Researcher: The starting design is a 67-residue minibinder: QSEKEILKYVKEVEEAFEDQPFLNLKTNKKIYKKLKKLYKKFDNPEAQAILNRMIKLVKKAMKEQAQ

Its target is a bacterial CIA30 family protein: MVVDFGAKEKPWRNIDDVVMGGVSRSQFTVKDGVGIFEGNVSLENNGGFASARSEPRDVDLRGYTGLILRVRGDGKRYGLRLRTRADFDGVSYQAPLPTKAGEWQEVRIPFADFKPVFRGQVVRGAPALDLENIKTFGFIISDKQEGPFKLEVKWVKAYAPVSQKDTASDAAPKTD

Modelled complex:
């Protein structure tokens, strides 16, 4: 368990395009053990994003394959972001987080899906994602997805590799 | 205006700067002017250092877009 809004995880901090002159707005609340990232995205005044970030922490995810999230979205696409430093370094690692409207789902996101990005562009020559030094978790909505948005999150966990041999044993018993 | 409030605001600007996609030259000129105004407005070396890093990055992007 790396994020649990049902336990001690506090509301994440919002970063909106308003500080750069945009008019998008968001908030992050915790209610009944659910983290709620919601607001409105506007393309006006060269805006078009809203985001939120956890407080920095020390997380080591070596040996895991990816993240699994318990989420309920609105059918819009979000970005899941990881940062390996608490301060500005110009790079975050982002993977797509698609959602189904009104449906609680468990979404698996392999670490291999995370790309190093800076200001919406993949950074060539960036270091591989340093799983030993994960500092923050975050969400972003962008890609010209104007209008109201809502993403509900109960928790985030890391998952280990599923053995192909174990899967085959379960599906096709060897004693047969 | 406390030093803590200035640094909090400038860090929020930095975080939004990271998250905003690169756009065209005209938009980046507006961002550059905004950052320069903030640099002059805040008499705080740590805030100015953060702003200067962003100013350098946006200047580089503007130079590349002018080609």
């Amino acid at each position: 368990m790396v994020v649990d809004f049902g336990a001690k995880e506090k509301p994440w901090r919002n970063i909106d395009d308003v500080v750069m002159g945009g008019v998008s707005r968001s908030q992050f609340t915790v209610k009944d053990g659910v983290g709620i990232f919601e607001g409105n995205v506007s393309l006006e005044n060269n805006g078009g994003f809203a985001s939120a970030r956890s407080e920095p922490r020390d997380v080591d995810l070596r040996g895991y394959t990816g993240l699994i999230l318990r989420v309920r979205g609105d059918g819009k696409r979000y970005g899941l972001r990881l940062r390996t430093r608490a301060d500005f370094d110009g790079v975050s690692y982002q993977a797509p987080l698609p959602t189904k409207a009104g449906e609680w789902q468990e979404v698996r996101i392999p670490f291999a899906d995370f790309k190093p990005v800076f200001r919406g562009q993949v950074v060539r020559g960036a270091p591989a994602l340093d799983l030993e030094n994960i500092k923050t978790f975050g969400f972003i909505i962008s890609d010209k997805q104007e209008g109201p948005f809502k993403l509900e999150v109960k928790w985030v966990k890391a998952y280990a590799p599923v053995s192909q041999k174990d899967t085959a044993s379960d599906a096709a018993p060897k004693t047969d | 205006q406390s030093e803590k409030e200035i640094l909090k605001y400038v860090k929020e600007v930095e975080e939004a700067f990271e998250d905003q996609p690169f756009l065209n030259l005209k938009t980046n000129k507006k961002i550059y002017k905004k950052l320069k105004k903030l640099y002059k407005k805040f008499d705080n070396p740590e805030a100015q250092a953060i702003l200067n890093r962003m100013i350098k990055l946006v200047k580089k992007a503007m130079k590349e877009q002018a080609q």

How does the binder sit?

Modeller: Every structure here is predicted, and each verdict on binding is computed from those structures, not measured. The end of binder helix 1 presents Glu15, Glu18 and Asp19 to target Arg13, Arg53, Arg81 and Arg83. Helices 1 and 2 meet the hydrophobic target residues Val19 and Met20, their connecting loop touches target Phe49 and Arg119, and Leu57 in helix 3 rests against target Phe88 and Phe118.

Researcher: What do the binder substitutions Glu14→Pro, Phe22→Pro and Asn28→Gln do in the first round?

Modeller: Predicted binding is about the same, so the start remains the current lead. Pro14 still touches target Phe88, while Pro22, lacking an amide hydrogen, loses the loop's backbone hydrogen bond with target Arg119. A new salt bridge from binder Glu15 to target Arg53 may compensate.

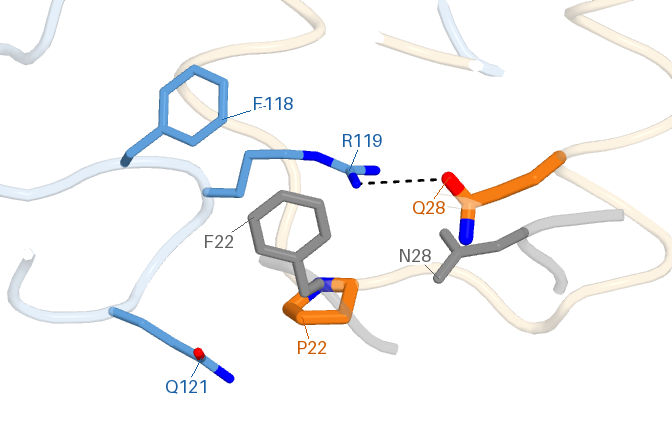
Phe22→Pro and Asn28→Gln near target Phe118, Arg119 and Gln121, with old side chains gray, new ones orange and target residues blue. Only one of the repeated predictions is pictured each time, with dashes for its possible hydrogen bonds; a bond that most other predictions lack is treated as absent in the text.

Researcher: And Glu12→Asp with Gln20→Glu?

Modeller: That is a poorer predicted binder, with no reliable placement. Binder Glu12 only grazes the target, but Gln20 lies against target Met20 and Phe49 and hydrogen-bonds to the Asn46 backbone. A charge may be unwelcome in that partly hydrophobic spot.

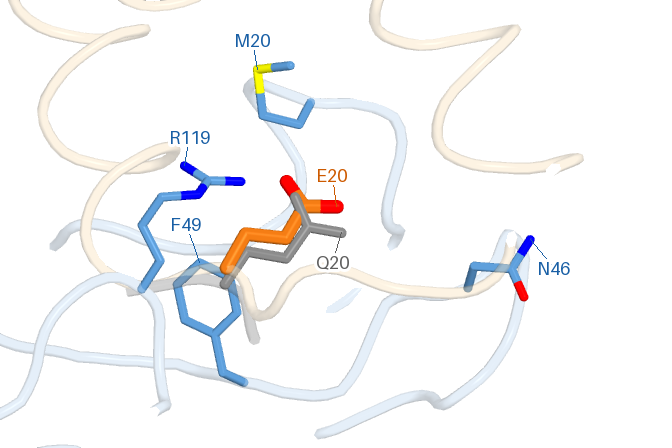
Gln20→Glu with target Met20, Asn46, Phe49 and Arg119.

Researcher: What about Glu15→Trp, Phe17→Asp and Glu18→Asp?

Modeller: They make a far poorer predicted binder, whose position is uncertain. Tryptophan cannot replace Glu15's salt bridge to target Arg13, Asp17 lacks the ring that can lie against target Arg119, and the shorter Asp18 may not reach target Arg53 and Arg83. Any of these could matter.

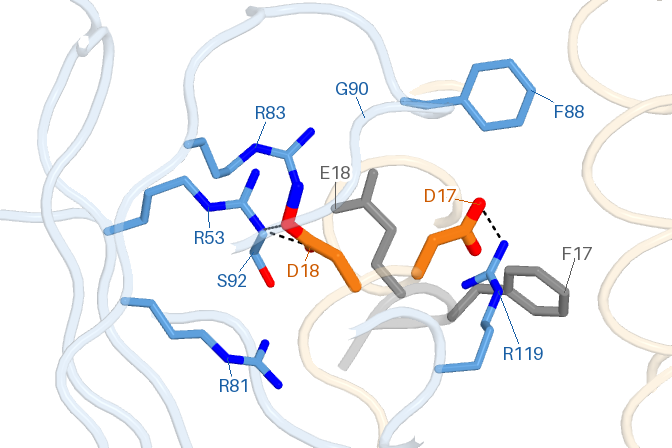
Glu18→Asp and Phe17→Asp with target Arg53, Arg83, Phe88 and Arg119.

Researcher: How do Glu14→Gln, Ala16→Ser and Thr27→Val fare?

Modeller: The result is a better predicted binder and becomes the current lead. In helix 1, Ser16 keeps alanine's contact with target Val19 and adds a hydrogen bond to the target's Asp16 backbone, while Gln14 stays on target Phe88. Val27 in helix 2 touches target Asn46 without threonine's hydrogen bond. The serine hydroxyl plausibly helps, though its effect is not isolated.

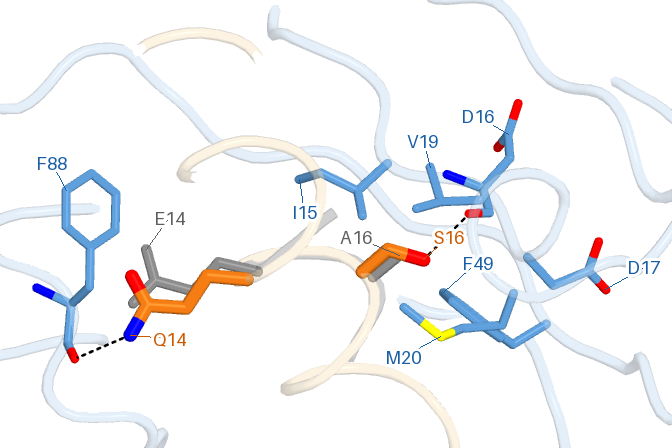
Ala16→Ser and Glu14→Gln with target Asp16, Val19, Met20 and Phe88.

Researcher: What follows from Gln14→Val, Pro21→Asp and Asn28→Lys?

Modeller: A far poorer predicted binder, with no dependable pose. In the current lead, Gln14 touches target Phe88, Pro21 touches target Phe49, and Asn28 hydrogen-bonds to target Arg119. Aspartate may suit the aromatic ring badly, and lysine may repel the arginine.

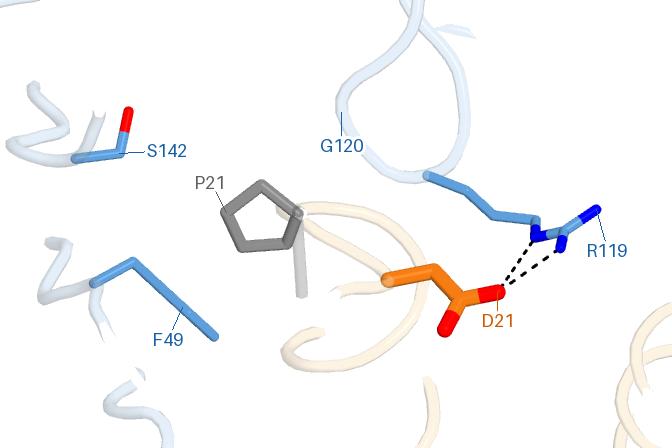
Pro21→Asp with target Phe49, Arg119, Gly120 and Ser142.

Researcher: And Val13→Leu, Glu18→Asn and Gln20→Glu?

Modeller: This round gives a poorer predicted binder. Leu13 keeps the contact with target Val19, but neutral Asn18 loses the salt bridges to target Arg53 and Arg83, and Glu20 loses the hydrogen bond to target Asn46. New bonds to target Phe88 and Arg119 apparently do not make up for that.

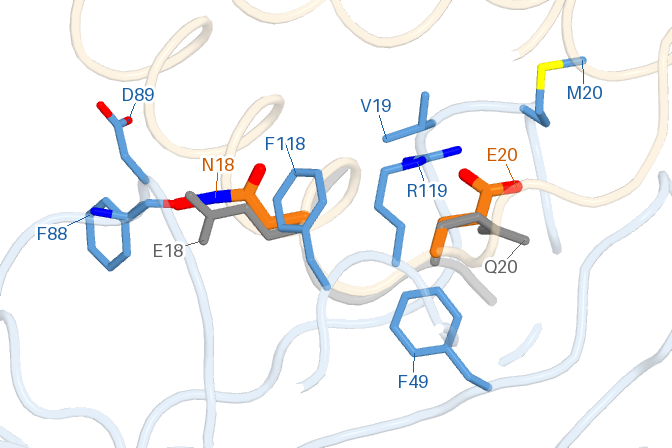
Glu18→Asn and Gln20→Glu with target Met20, Phe49, Phe88 and Arg119.

Researcher: What about Glu15→Asp with Gln20→Ser?

Modeller: That pair yields a better predicted binder, and both are carried forward. Asp15 forms salt bridges with target Arg13 and Arg53, where glutamate bridges only to Arg13, although binder Glu18 loses its own bridge to target Arg53. Ser20 gives up the bond to target Asn46 and fits against Met20 and Phe49. Shorter side chains may let this segment settle closer.

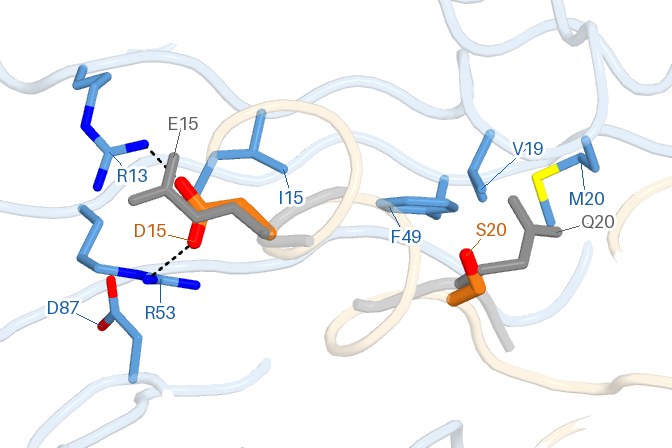
Gln20→Ser and Glu15→Asp with target Arg13, Met20, Phe49 and Arg53.

Researcher: How about Pro21→Ser, Lys26→Arg and Ile31→Lys?

Modeller: The variant is a far poorer predicted binder. Ser21 loses proline's contact with target Phe49. In helix 2, Lys31 retains target Met20 but loses Val19, and Arg26 hardly reaches the target. Replacing two nonpolar side chains at a hydrophobic surface is the likely cost.

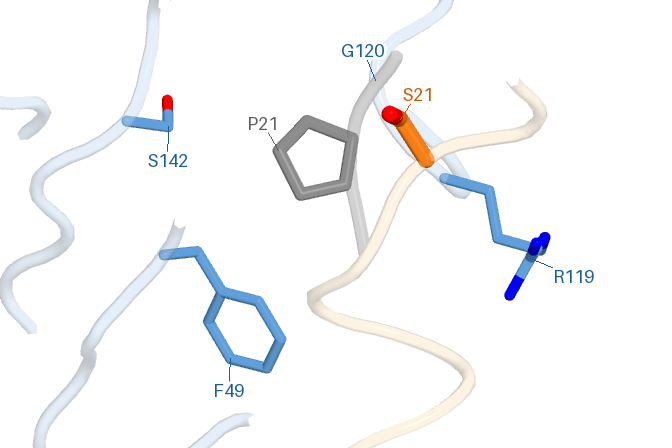
Pro21→Ser with target Phe49, Arg119, Gly120 and Ser142.

Researcher: And Ser16→Glu, Asp19→Tyr and Lys34→Arg?

Modeller: Together they make a far poorer predicted binder. Glu16 gains contacts, and Arg34 shifts a backbone hydrogen bond from target Val18 to Val19. Tyr19, however, forfeits the salt bridges to target Arg53 and Arg81 and the hydrogen bond to Ser51, which probably outweighs the added packing.

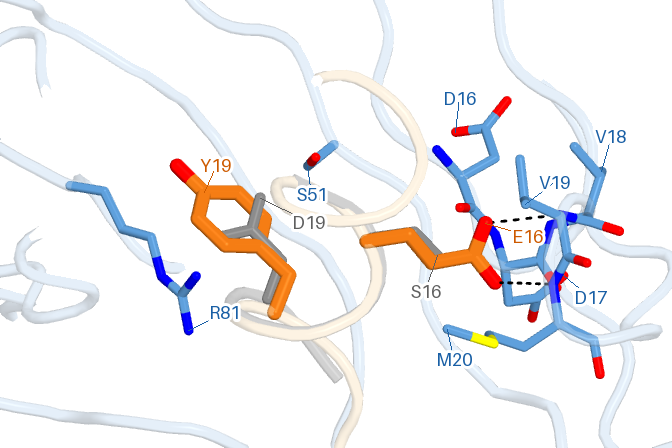
Asp19→Tyr and Ser16→Glu with target Val19, Met20, Ser51 and Arg81.

Researcher: What do Asp19→Asn, Ser20→Tyr and the binder's Arg53→His do?

Modeller: They produce a poorer predicted binder. Asn19 has aspartate's size without its charge, and a hydrogen bond to target Arg81 replaces the salt bridges. Tyr20 spreads onto target Asp17 and Asn46, seemingly without repaying that loss. His53 in helix 3, like the arginine before it, only skims the target.

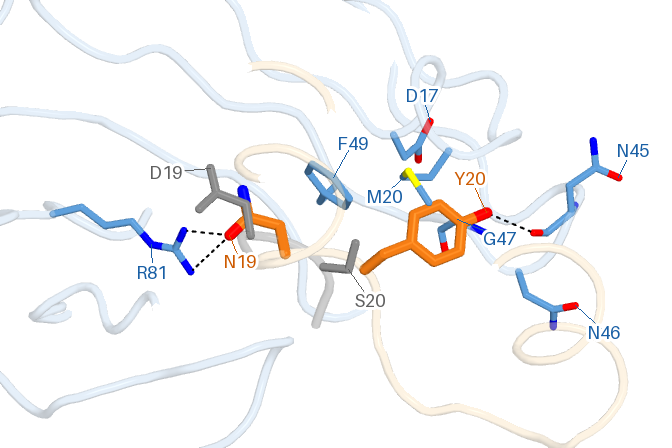
Asp19→Asn and Ser20→Tyr with target Asp17, Asn46, Phe49 and Arg81.

Researcher: What comes of Val13→Leu, Phe22→Lys and Lys34→Ile?

Modeller: A better predicted binder, which takes over as the current lead. Leu13 reaches target Val18, where valine only brushes Val19. Loop position 22 moves from target Asp143 to Gly120 and Gln121. Ile34 exchanges a hydrogen bond to the target's Val18 backbone for packing against Met20. Fuller hydrophobic cover of that target loop may explain the gain.

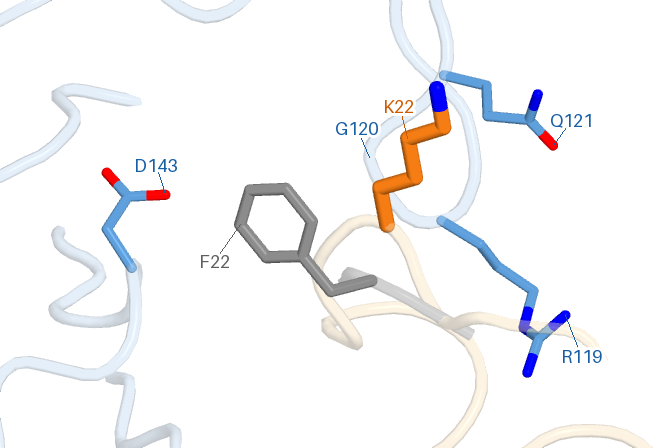
Phe22→Lys with target Arg119, Gly120, Gln121 and Asp143.

Researcher: And Lys8→Ala with Leu35→Phe?

Modeller: This is a poorer predicted binder. Position 8 makes no lasting contact either way. Phe35 in helix 2 newly reaches target Val19, but binder Val27 and Ile34 lose target Met20, and binder Glu18 loses its salt bridge. The bulky ring may displace its helix.

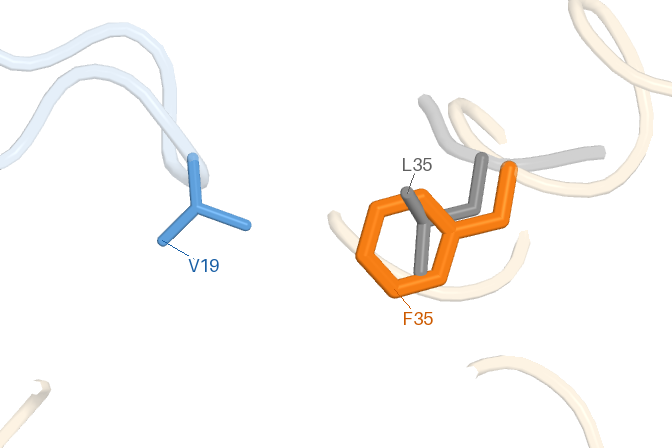
Leu35→Phe with target Val19.

Researcher: How do Lys30→Gln and Lys33→Arg fare?

Modeller: The design is about as good a predicted binder as before, so neither is kept. In helix 2, Gln30 preserves lysine's hydrogen bonds to the backbone of target Met20 and Asn45 and adds one to Asn46, suggesting that donating bonds matters more here than charge. Position 33 stays clear of the target.

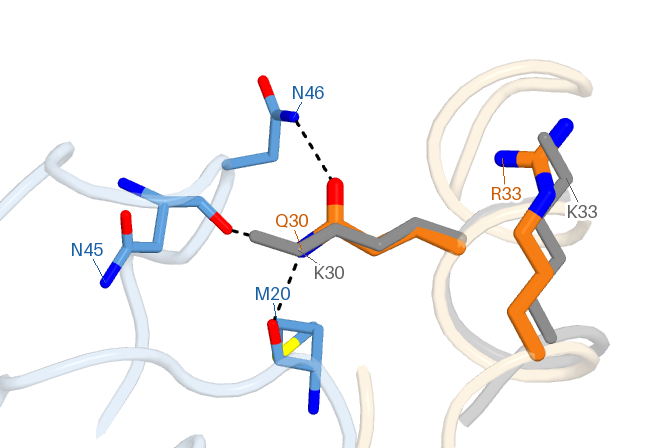
Lys30→Gln and Lys33→Arg with target Met20, Asn45 and Asn46.

Researcher: What about Gln14→Thr, Asp19→Ile and Asn28→Arg?

Modeller: That gives a far poorer predicted binder that cannot be placed reliably. Isoleucine cannot reproduce Asp19's bonds to target Ser51, Arg53, Arg81 and Arg83. Arg28 also puts a positive charge where asparagine bonds to target Arg119, and Thr14 may disturb the contact with target Phe88.

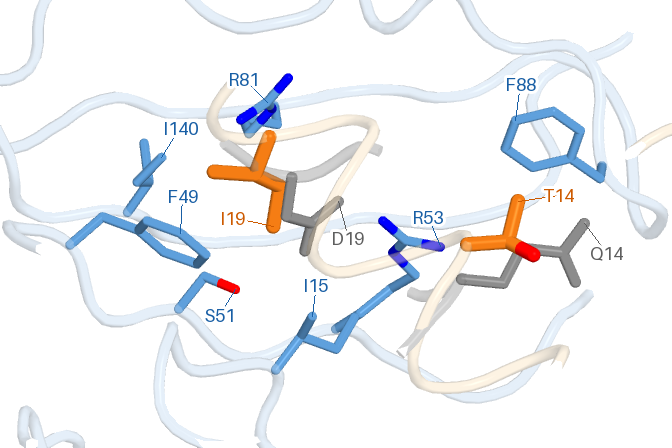
Asp19→Ile and Gln14→Thr with target Ser51, Arg53, Arg81 and Phe88.

Researcher: And Asp15→Gly, Glu18→Gln and Pro21→Leu?

Modeller: Those make a far poorer predicted binder, with no trustworthy pose. Two acids that pair with target Arg53 disappear, along with the proline resting on target Phe49 and Ser142. Glycine may also loosen helix 1.

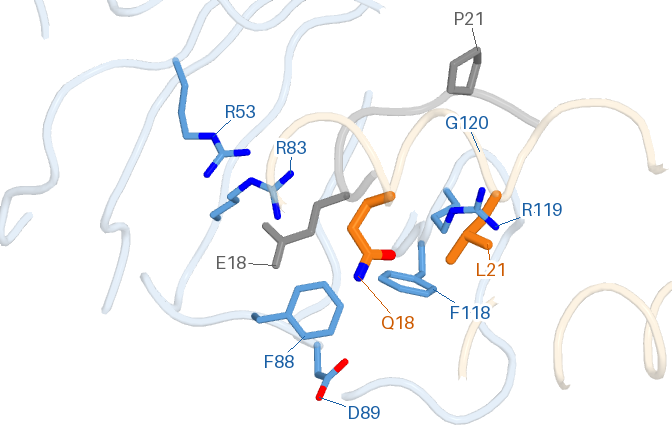
Glu18→Gln and Pro21→Leu, overlaid on the earlier design's pose, with target Arg53, Arg83, Phe88 and Arg119.

Researcher: What happens with Phe17→Tyr and Glu18→Lys?

Modeller: A far poorer predicted binder results, and its docking is uncertain. Lys18 reverses a charge paired with target Arg53, so repulsion is plausible. Tyrosine's hydroxyl could also upset Phe17's fit against target Val19 and Arg119.

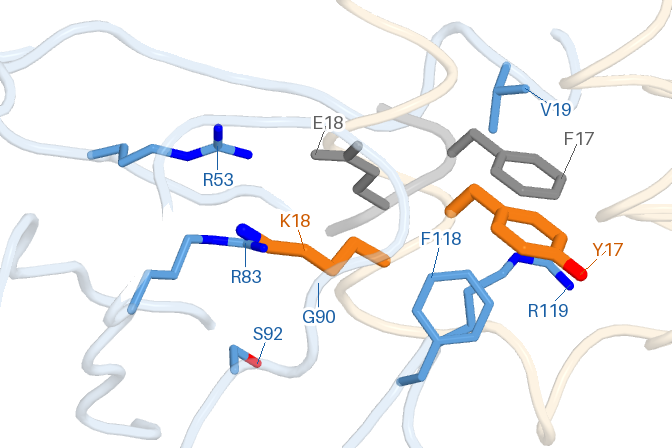
Glu18→Lys and Phe17→Tyr, overlaid on the earlier design's pose, with target Val19, Arg53, Arg83 and Arg119.

Researcher: And Glu3→Asp, Ser20→Asp and Asp43→Lys?

Modeller: This variant is a far poorer predicted binder. Binder positions 3 and 43 have no stable target contact before or after. Asp20 still touches target Phe49 but loses serine's backbone hydrogen bond with Gly120, while binder Gln14 leaves target Phe88. As with glutamate earlier, an acid seems ill suited to position 20.

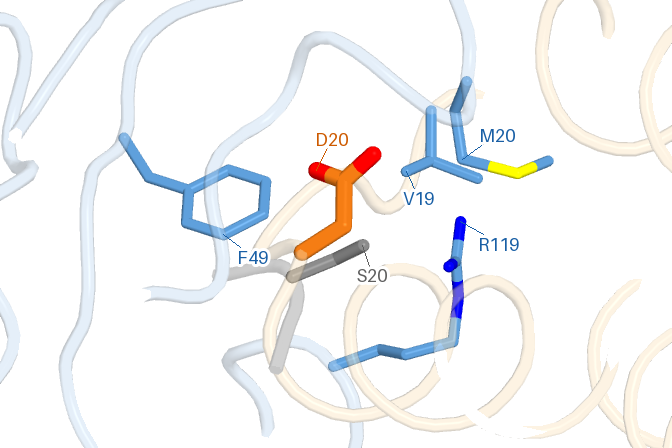
Ser20→Asp with target Val19, Met20, Phe49 and Arg119.

Researcher: Which design comes out best overall?

Modeller: The one carrying Val13→Leu, Glu14→Gln, Glu15→Asp, Ala16→Ser, Gln20→Ser, Phe22→Lys, Thr27→Val and Lys34→Ile. It is a far better predicted binder than the start, with a confidently modelled interface.

Its sequence is: QSEKEILKYVKELQDSFEDSPKLNLKVNKKIYKILKKLYKKFDNPEAQAILNRMIKLVKKAMKEQAQ

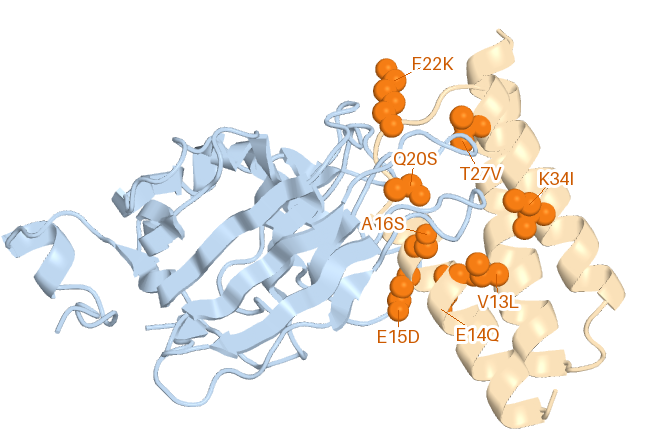
The whole final complex, with the target pale blue, the binder pale orange and side chains that differ from the start as orange spheres.

Researcher: What does this target want from a binder?

Modeller: The predictions favor acids at binder positions 15, 18 and 19, here Asp, Glu and Asp, facing the target's arginine cluster. They favor a small hydrogen-bonding serine at 16 against the target's backbone, a small neutral residue at 20, and proline at 21 against target Phe49. Nonpolar side chains at 13, 17, 23, 27, 31 and 34 cover target Val18, Val19 and Met20, while binder Leu57 meets target Phe88 and Phe118. Binder Asn28 and a donor at 30 add hydrogen bonds.

They disfavor removing or reversing those acids, placing an acid at 20, replacing Pro21, adding positive charge at 28 or 31, and putting a bulky ring at 35. Because the substitutions come in groups, each of these preferences is an inference.